# Designing an antibody Fv against a Clostridium helix-turn-helix protein

This site on a helix-turn-helix protein from Clostridium mixes exposed leucine and isoleucine side chains with acidic and basic ones. A binder must cover the nonpolar surface without burying the neighbouring charges unpartnered.

Target sequence: MKSEPIKLRRLRAGFIDREEVANLLGISDLYLGKLERGDKKTSPKLIVRMAKLYRCTTDEIFKDFNITG

Starting Fv: VH: EVKLVESGGGLVQPGGSLKLSCAASGIIISTQDMSWVRQTPEKRLEWVAYINKIGGRTYYPDTVKGRFTISRDNAKNSLYLQMSSLRSEDTAMYYCARLNIGGGYELGFDVWGAGTTVTVSS VL: DIQMTQSPSSLSASLGGKVTITCKASQDIYNLVAWYQHKPGKGPRLLIQYPSKRGPDIPSRFTGSGSGRDYSFSISNLEPEDIAIYYCLQLYDWFTFGGGTQLEIK

Predicted starting complex, target first:
């Protein structure tokens, strides 16, 4: 139940510029913003790319997104 | 040693324009996340501009958006703040600062200049 | 916008003493806080990154702590060169500084 915002994962990885991350992930900045706010669901393929970019496990990313929502 | 030196401050009338410069040594400015931060006469610190190291994307708070433009010149290893439509509330000491984005939790403005003063007065 | 409410606005303390300054964020900032020292004629100096990690060459008498919305910064064994204005900064949603604390040594 204690999920942390996915935005925090990005910031902890050293990415203050969200659009930079969206470009590296191959998605739009608007779409990444919706994912971070919980307005859209993500896919397993995107979770894998995020885990690589943020240098964490797919389980950690999945937990951040696998929120009561 | 990393050093940032601001210049270009002065007295300007409301509605006027001014371009601040920040000369860097000991770092290559085009590879750094850079910002301008100002200290008002009331001693409040306010962030006013950011430029991304990779794509050169820029971001501003609403208070200056559309009036201030941050830029850099790789050949001169310099950062700039173009200010226009200046208001009395823009009166401040303006600092150039590097944003250190380390892995994990090492985020902060770690290198600052000594500042340049901008006074907007009739 | 994240607001940072810094307290107190001014402090007076004795040499060799200890002071504590607090910042309260308007929302959780997940330890994304920094502390700065500012003296006239110079740029601000980064003291603490995150609640507790000191910057390079920062003496151990400068310490930070906190979590969630509530963060503290302390200076122990006060020295005359500690006379300055101190600021917290949140870095979770762009950048917001606290209102500052003027430290005097009597």
């Amino acid at each position: 139940m204690k999920s942390e915002p996915i935005k925090l994962r990005r910031l902890r990885a050293g990415f203050i510029d969200r659009e930079e991350v969206a470009n590296l992930l191959g998605i739009s900045d608007l779409y990444l913003g919706k994912l971070e706010r919980g307005d859209k669901k993500t896919s397993p393929k995107l979770i894998v790319r995020m885990a690589k970019l943020y240098r964490c496990t797919t389980d950690e990313i999945f937990k951040d997104f696998n929120i009561t929502g | 040693e990393v050093k940032l030196v601001e210049s270009g401050g002065g007295l300007v009338q409301p509605g006027g324009s001014l371009k601040l410069s920040c000369a860097a040594s000991g770092i290559i400015i085009s590879t750094q996340d850079m910002s301008w931060v100002r200290q008002t006469p009331e001693k409040r610190l306010e962030w006013v501009a950011y430029i991304n190291k990779i794509g050169g994307r820029t971001y501003y708070p609403d208070t200056v958006k559309g009036r201030f433009t941050i830029s850099r010149d790789n050949a001169k290893n310099s950062l700039y703040l173009q200010m226009s439509s200046l208001r009395s509330e823009d009166t401040a000491m303006y600092y150039c600062a590097r944003l250190n984005i380390g892995g994990g939790y090492e985020l902060g403005f770690d290198v600052w200049g000594a500042g340049t003063t901008v006074t907007v007065s009739s | 916008d994240i607001q940072m409410t810094q307290s107190p606005s001014s402090l007076s303390a004795s040499l060799g003493g200890k002071v504590t300054i607090t910042c309260k964020a308007s929302q959780d900032i997940y330890n994304l806080v920094a502390w700065y020292q500012h003296k006239p004629g110079k740029g601000p100096r980064l003291l603490i990154q995150y609640p507790s990690k000191r910057g390079p060459d920062i003496p151990s008498r400068f310490t930070g702590s906190g979590s969630g919305r509530d963060y503290s910064f302390s200076i122990s064994n006060l020295e005359p060169e500690d006379i300055a204005i101190y600021y917290c900064l949140q870095l979770y949603d762009w950048f917001t500084f606290g209102g500052g604390t003027q430290l005097e040594i009597k």

Numbering is sequential along each chain. Binder residues are labelled heavy or light, and all others belong to the target. Every structure and outcome here comes from computation, not measurement.

Initially, both chains surround Ile16, heavy CDR-H2 faces Asp17, Glu19 and Glu20, and the light chain covers Leu8 and Leu11. Each step mutates the reference, the best design so far, and mutations carry forward only where stated.

## Step 1

Heavy Ile54Asn and heavy Tyr105Asp replace an isoleucine resting on Glu20 and a tyrosine that lies against and hydrogen-bonds to Arg12. Should the binder carry both, its predicted affinity holds about steady.

Heavy Asn54 hydrogen-bonds to Glu20, while heavy Asp105 makes no lasting contact despite its charge complementing Arg12. Gain and loss may cancel, or both may be minor.

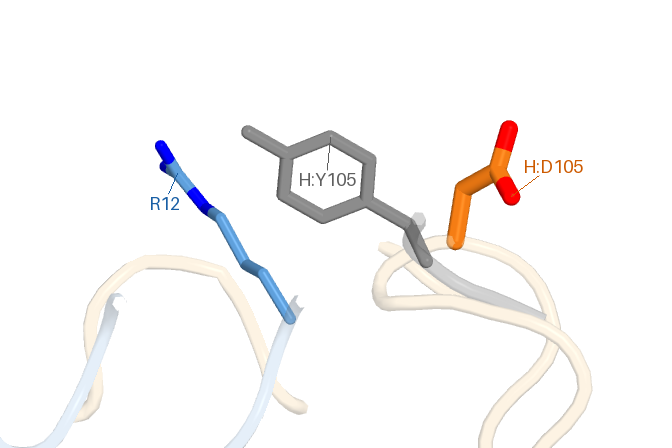
Heavy Tyr105Asp beside Arg12, with the old side chain gray, the new one orange and target residues blue. In every panel, a dashed line is a polar contact in that particular model; the discussion ignores those that don't recur across predictions.

## Step 2

Heavy Ile28Thr changes a residue without steady contacts, and heavy Gly104Leu one that shares a backbone hydrogen bond with Arg12. The resulting binder is predicted to grip about as firmly as the reference.

Heavy Thr28 stays off the target, and heavy Leu104 trades the hydrogen bond for packing against Arg12, apparently an even exchange.

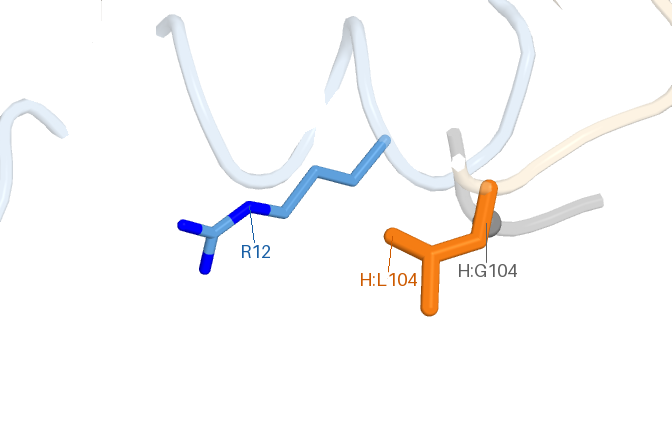
Heavy Gly104Leu beside Arg12.

## Step 3

Heavy Ile54Asn returns with heavy Tyr105Asn, again altering the partners of Glu20 and Arg12. The variant shows essentially unchanged binding in the model.

Neither asparagine holds a contact, and heavy Leu99 leaves Ile16. In this pose, the two original side chains seem to contribute little.

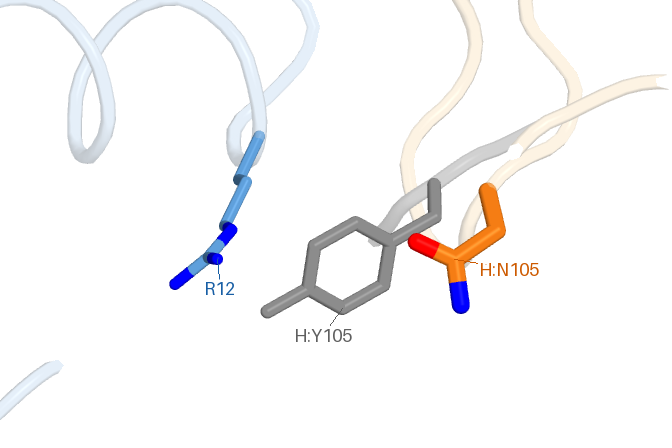
Heavy Tyr105Asn beside Arg12.

## Step 4

Heavy Asp33Arg reverses a charge with no steady target partner, and light Tyr30His shrinks a ring lying on Pro5 and Leu8. The pair leaves the Fv a stronger predicted binder, and it becomes the reference.

Heavy Arg33 forms a salt bridge with Glu20, and light His30 keeps Leu8. The pose shifts: heavy Ile54 reaches Asn23, heavy Ile101 reaches Phe15 and light Trp94 reaches Asp17, while heavy Tyr50 and heavy Leu99 release Ile16. Replacing an acid with a base near the target's carboxylates plausibly drives the gain, though neither mutation is tested alone.

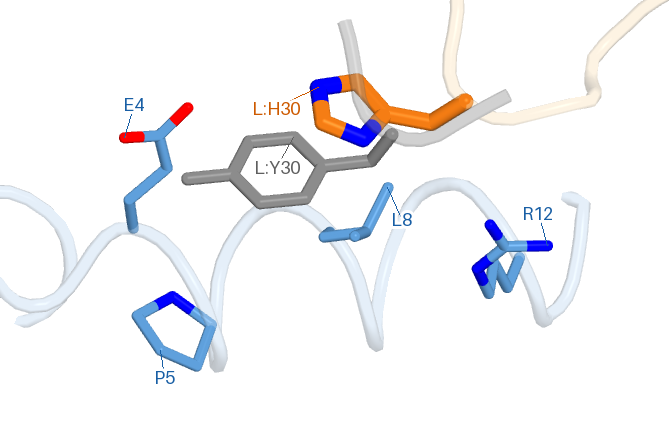
Light Tyr30His with Glu4, Pro5, Leu8 and Arg12.

## Step 5

Heavy Arg57Lys alters a salt-bridge partner of Glu19, and heavy Leu107Ile a side chain now lying on Gly14 and Ile16. Once they are introduced, the modelled interaction weakens sharply.

No reliable pose emerges, so contacts cannot explain the drop. Both swaps preserve charge, which suggests that reach or shape matters.

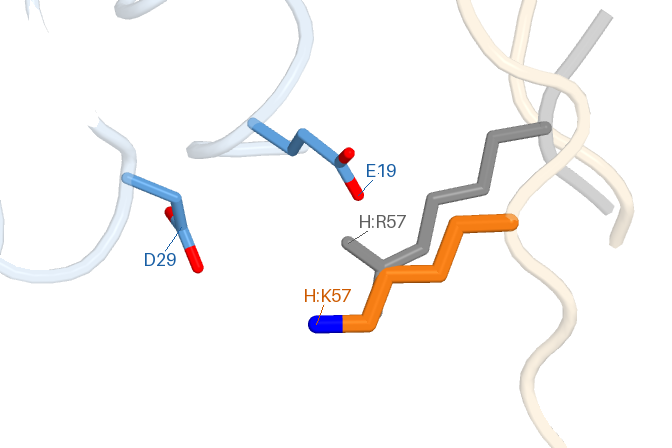
Heavy Arg57Lys with Glu19 and Asp29.

## Step 6

Heavy Ile101Thr and heavy Tyr105Gln change CDR-H3, where the isoleucine covers Gly14 and Phe15 and the tyrosine now meets Ala13 and Arg55. They leave the predicted hold looser than the reference's.

Heavy Thr101 keeps only Gly14, and heavy Gln105 merely brushes Arg12 and Ala13. Smaller polar side chains probably cover this surface less well.

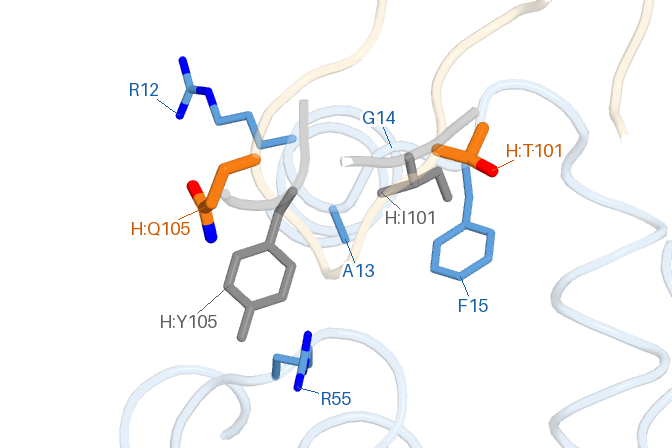
Heavy Tyr105Gln and heavy Ile101Thr with Arg12, Ala13, Gly14, Phe15 and Arg55.

## Step 7

Heavy Ile28Thr, off the interface, accompanies heavy Arg33Asn, at the salt bridge to Glu20. With both in place, expected affinity falls steeply.

Heavy Thr28 still lacks contacts, heavy Asn33 only grazes Gly14, and the pose shifts, breaking the hydrogen bond from heavy Asn52 to Asp17. Since step 2 tolerates heavy Ile28Thr, losing the arginine is the likelier cause.

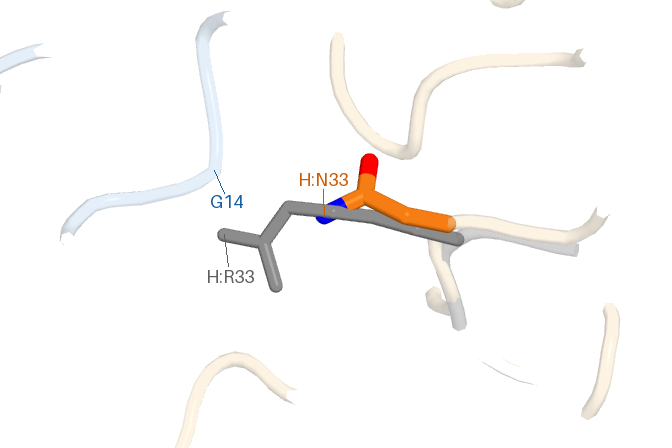
Heavy Arg33Asn near Gly14, with the old binder laid onto the new pose.

## Step 8

Heavy Tyr50Asn removes a ring lying against Asp17, and light Leu32Tyr enlarges a side chain touching Arg12. This yields a binder predicted to grip far less firmly.

The complex cannot be placed with confidence. A gap beside Asp17 or crowding near Arg12 is conceivable, but no contacts establish either.

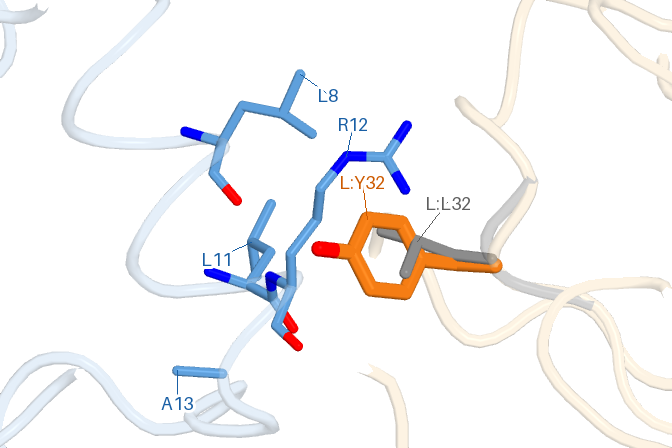
Light Leu32Tyr laid onto the earlier pose, with Leu8, Leu11, Arg12 and Ala13.

## Step 9

Heavy Ile101Phe enlarges the residue on Gly14 and Phe15, and light Asn31Trp enlarges one without steady contacts. The variant shows much poorer computed binding.

Heavy Phe101 only skims Gly14, as light Trp31 does Arg12. The phenyl ring may fit the target loop worse than isoleucine, although the tryptophan could also be responsible.

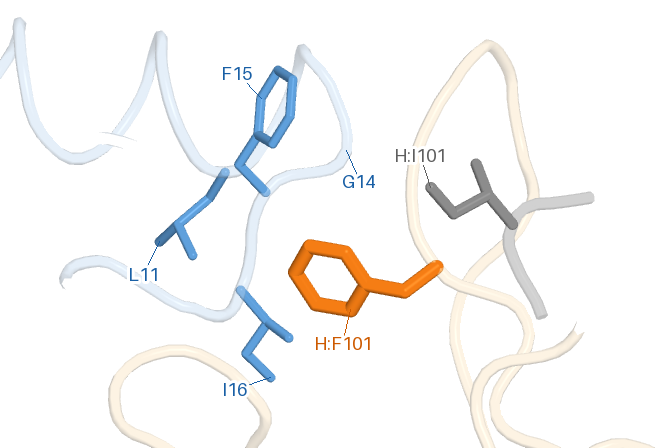
Heavy Ile101Phe with Leu11, Gly14, Phe15 and Ile16, the old binder laid onto the new pose.

## Step 10

Heavy Arg33Asn replaces the salt-bridge partner of Glu20, and heavy Lys53Pro a lysine that scarcely reaches that glutamate. Together they leave a weaker predicted binder.

Neither new residue holds a contact. The pose shifts, and heavy Asn52 hydrogen-bonds to Glu20 instead of Asp17. As in step 7, the missing salt bridge may have anchored the reference's orientation.

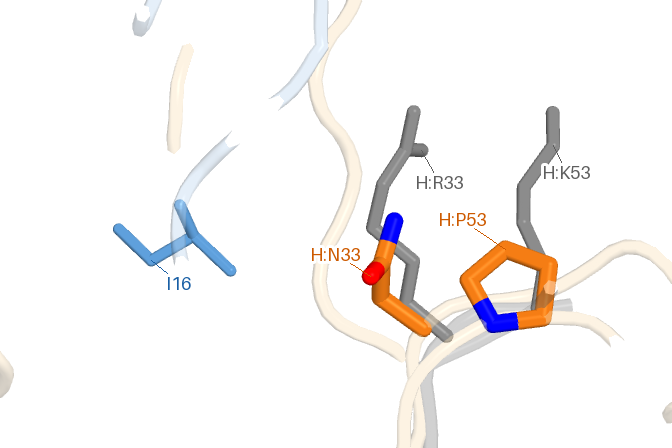
Heavy Arg33Asn and heavy Lys53Pro with Ile16, the old binder laid onto the new pose.

## Step 11

Heavy Leu107Ile alters a contact with Gly14 and Ile16, and light Trp94Phe one with Ile16 and Asp17. Once both are introduced, the predicted interaction weakens greatly.

Heavy Ile107 keeps its partners, but light Phe94 hardly reaches Ile16, and heavy Arg57 loses its salt bridge to Glu19. The smaller ring looks responsible, yet heavy Leu107Ile also features in step 5 and remains suspect.

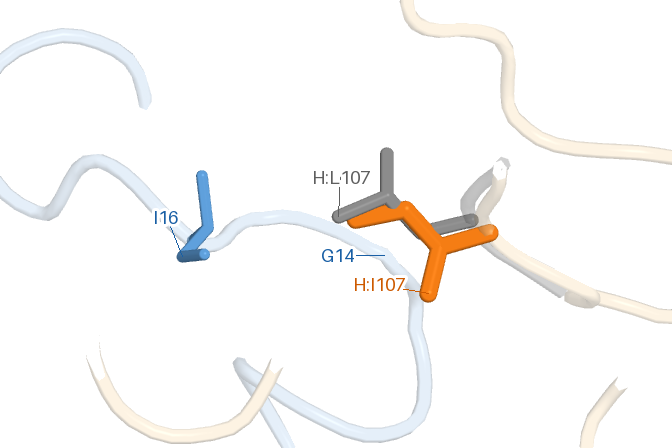
Heavy Leu107Ile with Gly14 and Ile16.

## Step 12

Heavy Arg33Ser shortens the partner of Glu20, and heavy Ile101Thr that of Gly14 and Phe15. They leave the modelled hold looser.

Heavy Ser33 has no lasting contact, heavy Thr101 only grazes Gly14, and light Trp94 leaves Asp17. Lost charge pairing and lost packing may both contribute.

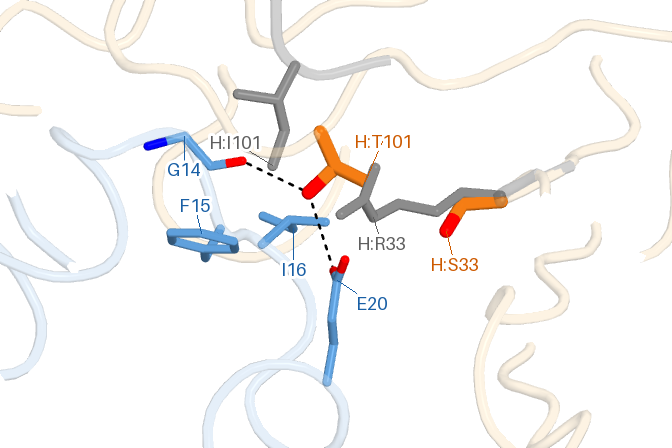
Heavy Ile101Thr and heavy Arg33Ser with Gly14, Phe15, Ile16 and Glu20, the old binder laid onto the new pose.

## Step 13

Heavy Lys53Pro, at the fringe of Glu20, is paired with light Tyr92Lys, which replaces a ring on Leu11. Should the binder carry both, its predicted affinity rises, making this the new reference.

Heavy Pro53 settles against Glu20, and light Lys92 forms a salt bridge with Glu4. The new charge pair may outweigh the lost packing, and proline may stiffen CDR-H2, but their shares cannot be separated.

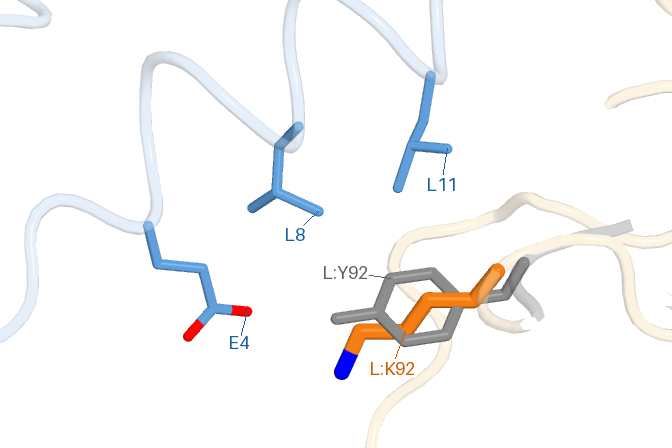
Light Tyr92Lys with Glu4, Leu8 and Leu11.

## Step 14

Heavy Arg57Tyr removes a charge now bridging Glu19 and Asp29, and light Phe95Trp enlarges a ring on Ile16. The resulting binder is expected to grip far less firmly.

There is no dependable pose to interpret. Step 5 also replaces heavy Arg57, which suggests, without isolating it, that these acids favor arginine.

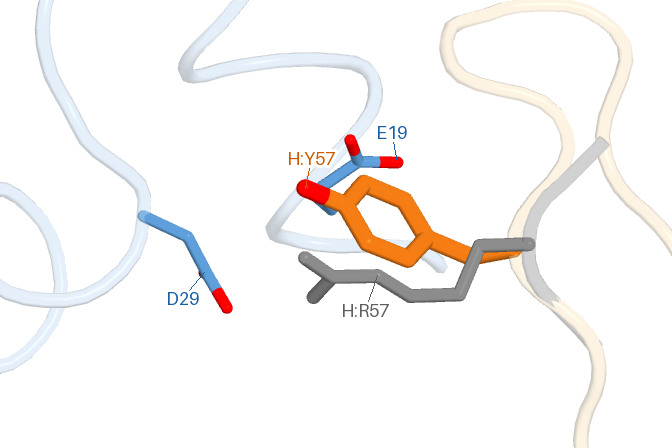
Heavy Arg57Tyr laid onto the earlier pose, with Glu19 and Asp29.

## Step 15

Heavy Ile101Thr, at Gly14 and Phe15, comes with heavy Gly103Arg, where the glycine lightly touches Arg55. The variant shows much poorer predicted binding.

Neither new residue keeps a contact, and light Leu32 leaves Arg12. Besides the lost isoleucine packing, arginine may restrict the loop or be repelled by Arg55.

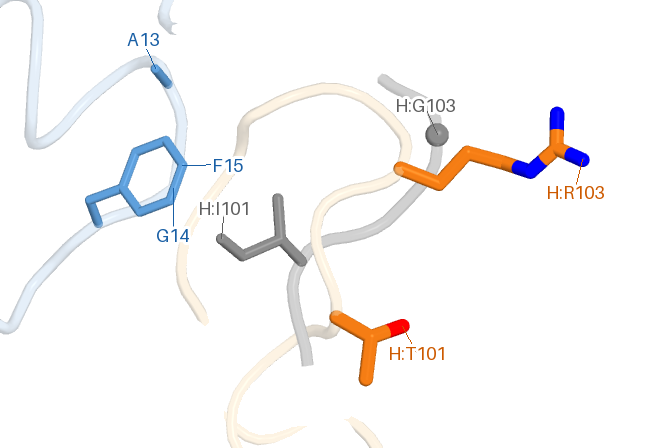
Heavy Ile101Thr and heavy Gly103Arg with Ala13, Gly14 and Phe15.

## Step 16

Heavy Asn52Gln lengthens a hydrogen-bond partner of Asp17 and Glu19, and heavy Ile54Glu replaces a residue resting on Glu20 and Asn23. They leave the Fv a far weaker predicted binder.

Heavy Gln52 retains its hydrogen bonds, but heavy Glu54 loses contact, and heavy Arg57 parts from Asp29. Neutral asparagine is tolerated at heavy position 54 in the starting pose, so repulsion from the acidic patch is a plausible cause.

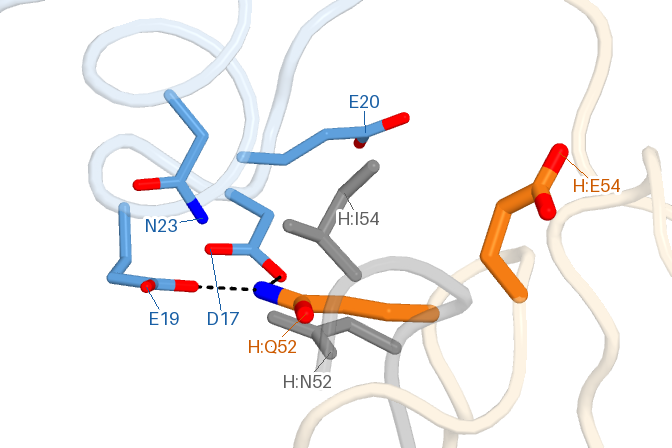
Heavy Asn52Gln and heavy Ile54Glu with Asp17, Glu19, Glu20 and Asn23.

## What the target wants

The best design comes from step 13 and carries heavy Asp33Arg, heavy Lys53Pro, light Tyr30His and light Tyr92Lys. It is predicted to bind far better than the start, with moderate confidence in its interface.

Final Fv: VH: EVKLVESGGGLVQPGGSLKLSCAASGIIISTQRMSWVRQTPEKRLEWVAYINPIGGRTYYPDTVKGRFTISRDNAKNSLYLQMSSLRSEDTAMYYCARLNIGGGYELGFDVWGAGTTVTVSS VL: DIQMTQSPSSLSASLGGKVTITCKASQDIHNLVAWYQHKPGKGPRLLIQYPSKRGPDIPSRFTGSGSGRDYSFSISNLEPEDIAIYYCLQLKDWFTFGGGTQLEIK

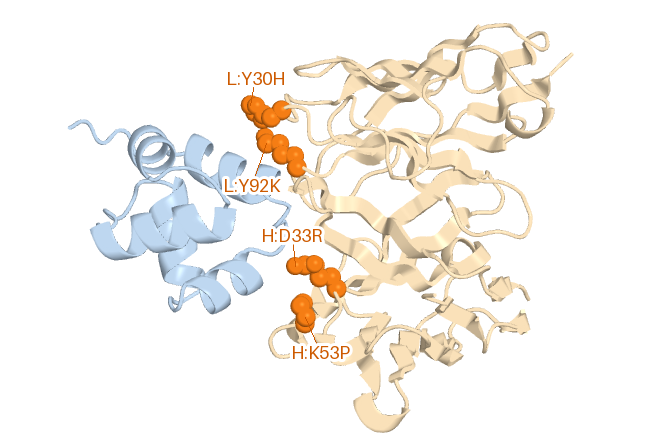
The final complex, with the target pale blue, the binder pale orange and mutated side chains as orange spheres.

The predictions favor long basic side chains facing the target's acids: heavy Arg33 at Glu20, heavy Arg57 at Glu19 and Asp29, and light Lys92 at Glu4. Asp17 takes hydrogen bonds from neutral donors, heavy Tyr50, heavy Asn52 and heavy Tyr59.

For the loop from Gly14 to Ile16, they favor closely fitted nonpolar groups: aliphatic heavy Ile101 and heavy Leu107, and aromatic light Trp94 and light Phe95. Light His30 and light Leu32 cover the adjoining helix.

They disfavor replacing either arginine, adding an acid at heavy position 54 or arginine at heavy position 103, and reshaping the nonpolar contacts, even conservatively. Because all mutations come in pairs, these preferences for individual positions remain inferences.